The binder, an antibody Fv, covers a surface made of two helical stretches, the loop between them and the edge of a neighbouring sheet. That surface belongs to a polymerase nucleotidyl transferase domain-containing protein from a Syntrophomonadaceae bacterium.

The target sequence, possibly a single domain, is: MAIEHVNTLSEKLLHRFDPVMVLLFGSYAKGNNHMDSGVDLCLVVEAETPEIRQQLEYEIEHFLYSEEDILPVDVIVYSKQEWSENIGDPASFATHILKDGVVLYERQ

The starting Fv is: VH: QVQLQQPGTELVKPGASVKLSCKASGYDFTSGLMHWVKQRPGQGLEWIGHIGTGKDKTNYNEKFKRMATLTVDKSSSTAYMQLSSLTSEDSAVYYCARTLEETIPGMSYWGQGTSVTVSS VL: EIQMTQTTSSLSASLGDRVTISCRASQDIDDFLNWYQQKPDGTVKLLIYYASRLASGVPSRFSGSGSGTDYSLTISNLEQEDIATYFCQQMDDNPLTFGGGTKLEIK

In silico complex, binder last:
Amino acid sequence: MAIEHVNTLSEKLLHRFDPVMVLLFGSYAKGNNHMDSGVDLCLVVEAETPEIRQQLEYEIEHFLYSEEDILPVDVIVYSKQEWSENIGDPASFATHILKDGVVLYERQ
Amino acid sequence: QVQLQQPGTELVKPGASVKLSCKASGYDFTSGLMHWVKQRPGQGLEWIGHIGTGKDKTNYNEKFKRMATLTVDKSSSTAYMQLSSLTSEDSAVYYCARTLEETIPGMSYWGQGTSVTVSS
Amino acid sequence: EIQMTQTTSSLSASLGDRVTISCRASQDIDDFLNWYQQKPDGTVKLLIYYASRLASGVPSRFSGSGSGTDYSLTISNLEQEDIATYFCQQMDDNPLTFGGGTKLEIK
Repeated sequence: MAIEHVNTLSEKLLHRFDPVMVLLFGSYAKGNNHMDSGVDLCLVVEAETPEIRQQLEYEIEHFLYSEEDILPVDVIVYSKQEWSENIGDPASFATHILKDGVVLYERQ
Repeated sequence: QVQLQQPGTELVKPGASVKLSCKASGYDFTSGLMHWVKQRPGQGLEWIGHIGTGKDKTNYNEKFKRMATLTVDKSSSTAYMQLSSLTSEDSAVYYCARTLEETIPGMSYWGQGTSVTVSS
Repeated sequence: EIQMTQTTSSLSASLGDRVTISCRASQDIDDFLNWYQQKPDGTVKLLIYYASRLASGVPSRFSGSGSGTDYSLTISNLEQEDIATYFCQQMDDNPLTFGGGTKLEIK
């Protein structure tokens, strides 16, 4: 039920923003979510500068706000470079997202 | 093809310093983490630290923080580790190794290692 | 610091055998466990990450299992090229730490 909604959100994000990768994490990814749990999504995007990544993050958040009729959604956005320099470091949140999350989409 | 090239051997006197190189090819050097790992003869592997090759952010194992310094030269796609105040206990093979893929956080690619011998 | 223990330092087996190598962490590492193969010439290769996931290009005769503090690497249908030392490595907390290694020989 919630998984089908998450897959629908993922498809809309792919169409609108063309991310490098989309991950579901948090309670929904672990299967211990409750009725009032929010959906946690992580997007990895192409962004050549921190300013471009910040603008994309703003646009993604606004898009998701308009789509939050059923479940609250939280999103974290990384550029591809930010992501690659954080995974493999146990102190980084990206490493924990990757470990516990479900990859919904990865660009080929 | 992803490759990490390291010199084969270094002979160093006690108390001296050595700067080990790790030249990368076959991928975008400015992406990912470069790790350095020590292996003494007949013993296991010890993690020294890593450096992000795009932003030069370093993290060190506390055991090595006073003797190891990690740097990169982006123009030559080369990572460096300087080891200072060497003793015979620092005789070992030193590997560079890196993450590369977005979904594999382990050290996916390794150099051949540099054998450092500290002797008078 | 998280200590990784491989109690078997050396292991002999025959071609075609199934071999299991054990690794224990000093605390729960929540499947943040990698396996590496080091050939006799010193070359090192990532085999397994997140305890059970195969790295790119690794033959399916390699598999990883375990959870919490206890982990295993299994090699089915042992081949000549599998002569190597195998290291586990935790990635749950800094500093990253390795097990002492298990040397596999073919007899």

The structures and the changes in binding all come from prediction, with nothing measured. Numbering runs sequentially along each chain and follows no antibody scheme.

At the start, the heavy chain lies mainly against target K80 to D89, while the light chain reaches from target G88 and P90 to K99. Each trial is made on the best design so far, called the baseline, and compared with it.

Trial 1 is light-chain D31->G + Y50->R. D31, in CDR-L1, only grazes target K99, while Y50, in CDR-L2, rests on L98 and K99 and hydrogen-bonds to the backbone of T95 and K99. Predicted binding is about the same, and the baseline stays. R50 bonds to the backbone of target L98 and K99, and the salt bridge to K99 passes from light-chain D30 to D92, which looks like an even exchange.

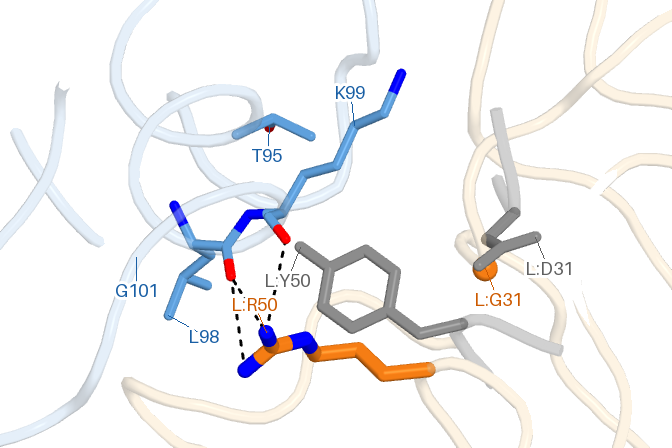
Light-chain D31->G + Y50->R near target T95, L98, K99 and G101, with old side chains gray, new ones orange and target residues blue. Each close-up shows one of several predicted models, with close polar atoms joined by dashes; the discussion ignores those that don't recur across predictions.

Trial 2, light-chain Y50->I, puts a branched aliphatic group where the tyrosine meets target T95, L98 and K99. This is a predicted gain, and I50 joins the baseline. The isoleucine simply leans on K99, so the tyrosine's hydrogen bonds appear dispensable. A compact nonpolar side chain may fit the lysine's hydrocarbon stem better, though heavy-chain contacts also shift.

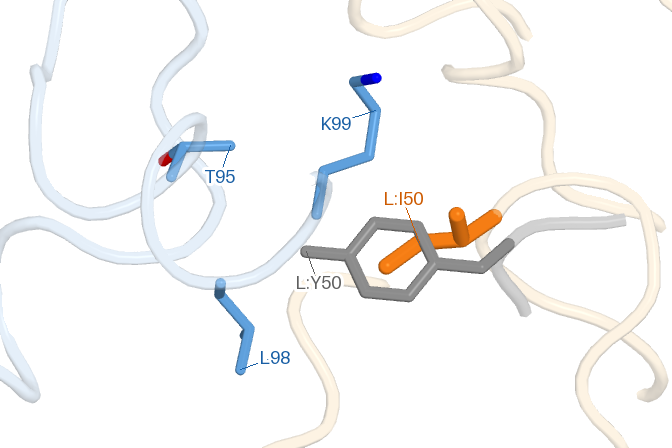
Light-chain Y50->I beside target T95, L98 and K99.

In trial 3, light-chain R53->W replaces a CDR-L2 arginine that hydrogen-bonds to the backbone of target K99. A large predicted loss follows, and R53 stays. The variant cannot be placed reliably on the target, so it is only an inference that this baseline depends on the bond or accommodates a ring poorly.

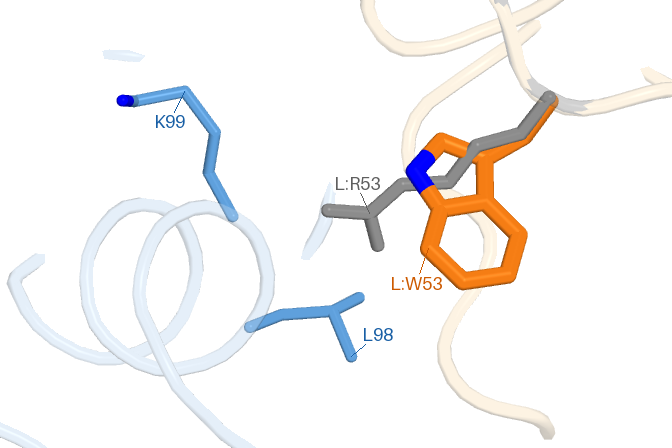
Light-chain R53->W laid onto the earlier design's pose, with target L98 and K99.

Trial 4 is heavy-chain T103->D, at a CDR-H3 residue lying against target L98. The prediction hardly moves, and T103 is retained. The aspartate sits against target E106, a like charge, while heavy-chain E102 picks up contact with target V20 and M21. The added packing may offset the repulsion.

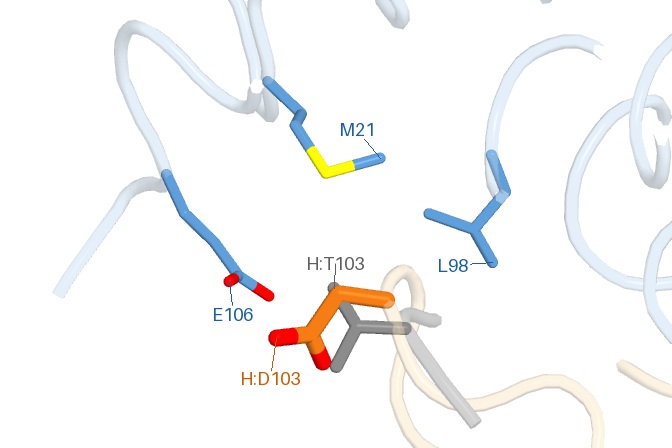
Heavy-chain T103->D among target M21, L98 and E106.

Trial 5, light-chain R53->Y, puts a phenol in place of the arginine bonded to the target K99 backbone. The predicted loss is large, and the replacement is dropped. As with tryptophan, no dependable binding orientation emerges, so there are no new contacts to interpret.

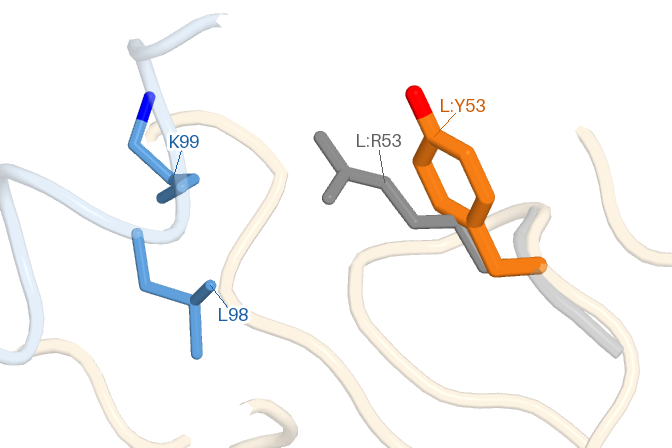
Light-chain R53->Y laid onto the earlier design's pose, with target L98 and K99.

Trial 6 makes light-chain N94->Y in CDR-L3, where the asparagine touches target P90. There is no clear predicted change, and N94 remains. The tyrosine keeps the proline contact and hydrogen-bonds to target D89, while heavy-chain K55 stops packing against target E85. There seems to be room for a ring here, but little reward.

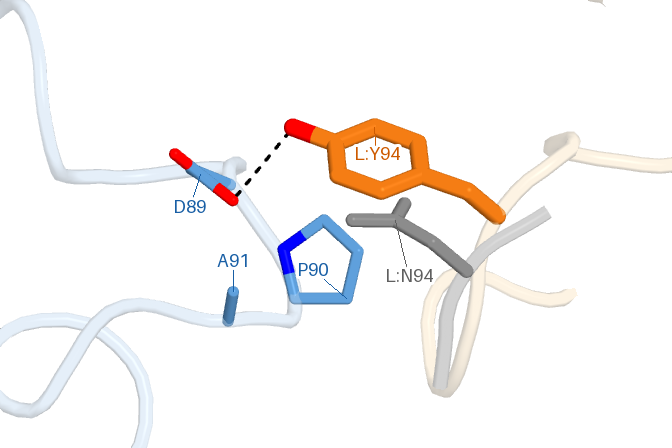
Light-chain N94->Y next to target D89, P90 and A91.

In trial 7, light-chain D31->E lengthens an acidic side chain that has no persistent contact with the target. Predicted binding is level, leaving the baseline as it is. The glutamate finds no partner either, which probably explains the indifference.

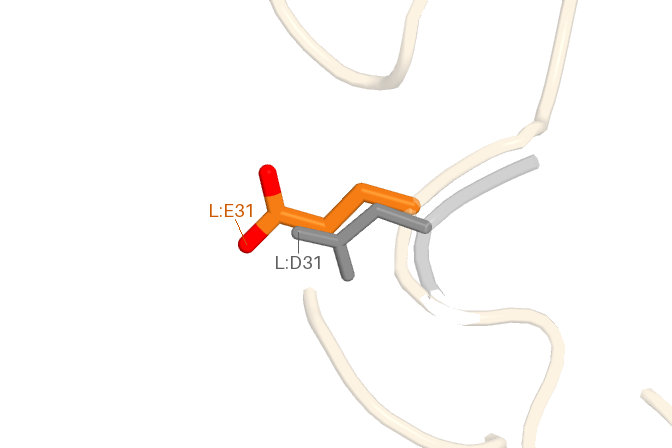
Light-chain D31->E, with no target residue near enough to draw.

Trial 8, heavy-chain E101->R, reverses the charge of a CDR-H3 residue that just brushes target I87. It brings a large predicted loss and is set aside. The variant has no reliable placement, and so faint an original contact does not explain the result. The glutamate might support the loop's shape or charge balance.

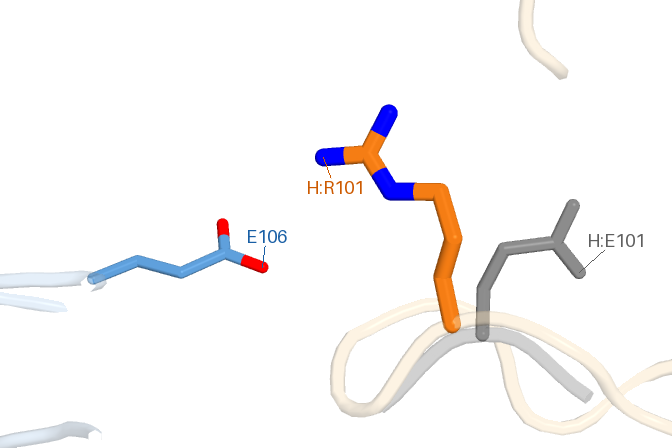
Heavy-chain E101->R, shown with target E106.

Trial 9 is heavy-chain L33->Y, in CDR-H1, where the leucine nestles against target E85 and G88. The outcome is a large predicted loss, so L33 stays. The modelled complex is too uncertain to read. Packing against a glycine means approaching the backbone closely, and a tyrosine may simply be too long.

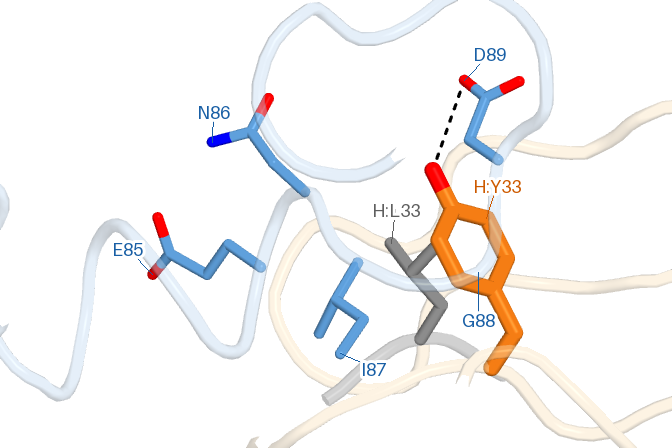
Heavy-chain L33->Y along target E85 to D89.

Trial 10, light-chain F32->M, exchanges a CDR-L1 ring that lies across target T95, H96 and K99. A predicted gain makes this the new baseline. Methionine keeps only the K99 contact, so the contacts alone do not account for it. Perhaps a flexible chain settles against this helix more comfortably than a rigid ring.

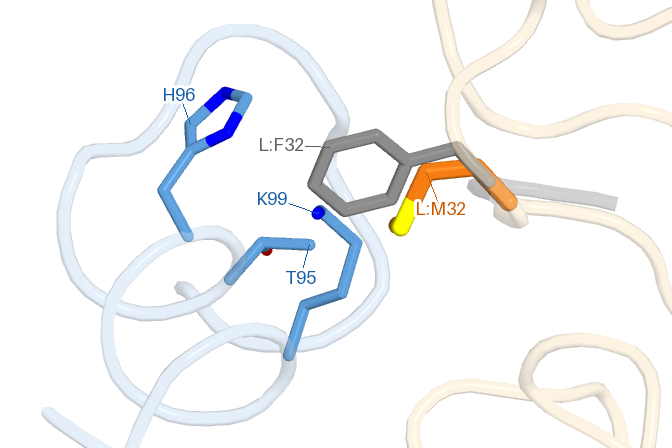
Light-chain F32->M against target T95, H96 and K99.

Trial 11 combines heavy-chain K55->S + E102->L. K55, in CDR-H2, bonds through its backbone to target E85. E102 forms a salt bridge with target K80 and both packs against and backbone-bonds to W83, but lies near the negative E106. Together they give a predicted gain, and both are carried forward.

S55 keeps its backbone bond and adds a side-chain hydrogen bond to E85. L102 also keeps its backbone bond, and fits among target M21, K80, W83 and S84. Trading a salt bridge for broader nonpolar packing and relief from repulsion plausibly helps, as may the serine's bond, but the two replacements cannot be credited separately.

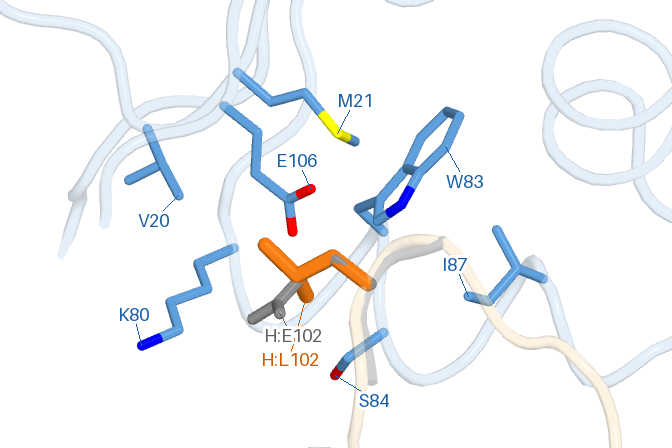
Heavy-chain E102->L among target M21, K80, W83, S84 and E106.

Trial 12 is heavy-chain L102->E + light-chain M32->W. The leucine occupies the patch around target M21 and W83, and the methionine now touches target T95 and K99. The pair produces a large predicted loss, and neither is kept. E102 regains the K80 salt bridge along with its proximity to E106, and W32 spans T95, H96 and K99 as phenylalanine did. Heavy-chain L33 also loses target G88, and light-chain N94 loses a bond to target D89. The charge, the bulky ring or both could be responsible.

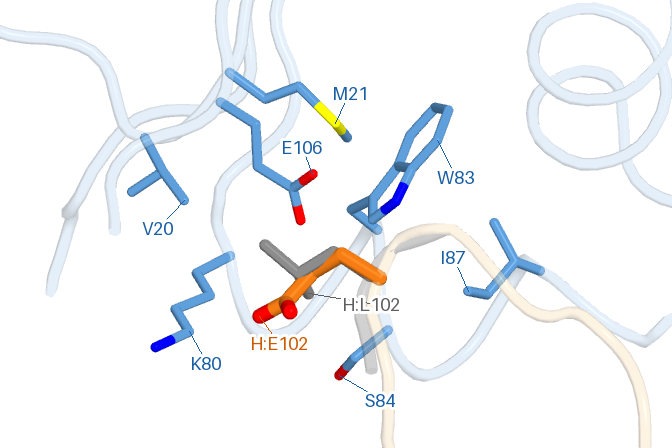
Heavy-chain L102->E among target M21, K80, W83, S84 and E106.

Trial 13 applies light-chain R53->Y to the current baseline, where the arginine still bonds to the target K99 backbone. Predicted binding is essentially unchanged, and R53 is retained. The tyrosine makes no lasting contact. The same replacement was costly in trial 5, so the changes adopted since may have made the interface less dependent on this arginine.

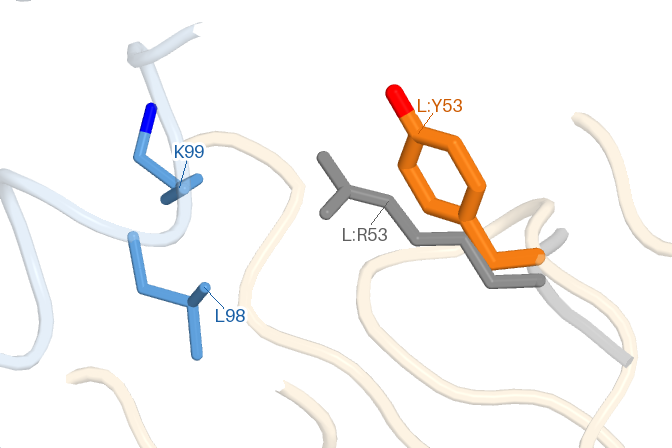
Light-chain R53->Y beside target L98 and K99.

In trial 14, heavy-chain T30->H alters a CDR-H1 residue that skims target Q81 and E85. Neither gain nor loss is predicted, and the baseline holds. Histidine has no consistent target partner, as might be expected at the rim of the site.

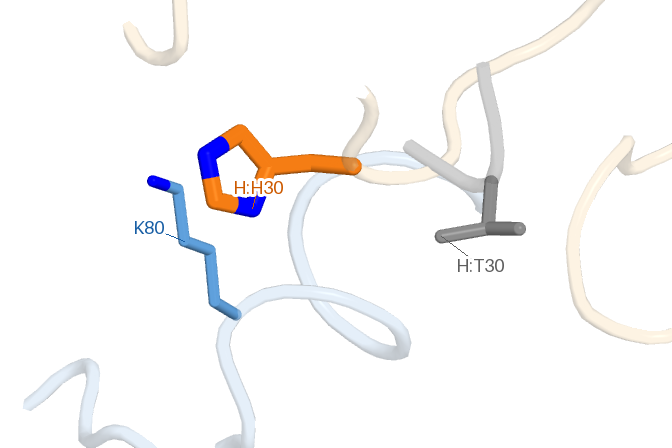
Heavy-chain T30->H near target K80, with the old binder laid onto the new pose.

Trial 15, heavy-chain S31->E, replaces a CDR-H1 serine that hydrogen-bonds to target S84. The prediction comes out about even, so S31 stays. The glutamate reaches target K80, packing against it and forming a salt bridge. One polar interaction apparently substitutes for another.

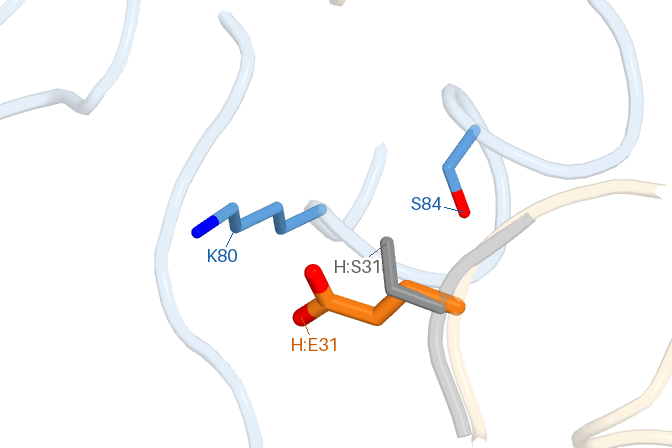
Heavy-chain S31->E with target K80 and S84.

Trial 16 is light-chain R53->T, shortening the side chain that reaches the target K99 backbone. It is predicted to be neutral and is not adopted. Threonine holds no steady contact, while light-chain D30 gains a backbone bond to K99. This again suggests that the current baseline can spare the arginine's bond.

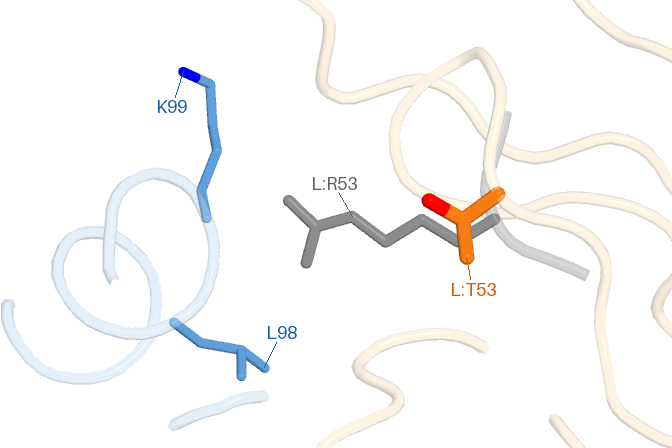
Light-chain R53->T beside target L98 and K99.

The best design overall is the one from trial 11, carrying heavy-chain K55->S + E102->L and light-chain F32->M + Y50->I. It shows a large predicted gain over the start, and its interface is modelled with confidence.

Its sequence is: VH: QVQLQQPGTELVKPGASVKLSCKASGYDFTSGLMHWVKQRPGQGLEWIGHIGTGSDKTNYNEKFKRMATLTVDKSSSTAYMQLSSLTSEDSAVYYCARTLELTIPGMSYWGQGTSVTVSS VL: EIQMTQTTSSLSASLGDRVTISCRASQDIDDMLNWYQQKPDGTVKLLIYIASRLASGVPSRFSGSGSGTDYSLTISNLEQEDIATYFCQQMDDNPLTFGGGTKLEIK

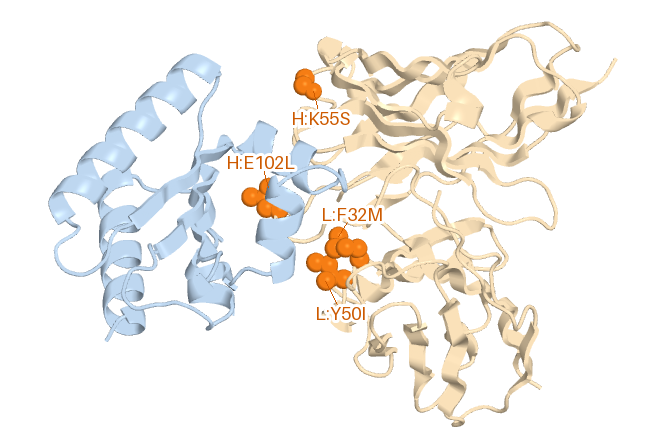
The whole final complex, with the target pale blue, the binder pale orange and side chains that differ from the start as orange spheres.

Against this target, the predictions favor medium-sized nonpolar side chains in two places. Around target K99, light-chain M32 and I50 do better than the starting aromatics, with light-chain D30 supplying a salt bridge. At target M21 and W83, the preferred design has leucine at heavy-chain 102, adopted together with a small hydrogen-bond donor at heavy-chain 55 facing target E85. Between these patches, heavy-chain L33 and light-chain M91, N94 and L96 cover the target loop from G88 to P90, while heavy-chain T103 and P105 rest on target L98.

The predictions argue against tyrosine at heavy-chain 33, arginine at heavy-chain 101, and glutamate at heavy-chain 102 combined with tryptophan at light-chain 32. Arginine is the safer choice at light-chain 53, where tolerance of replacement depends on the rest of the interface. New polar contacts from heavy-chain 31 or light-chain 94 bring no predicted gain, so a comfortable fit appears to matter more here than an added bond.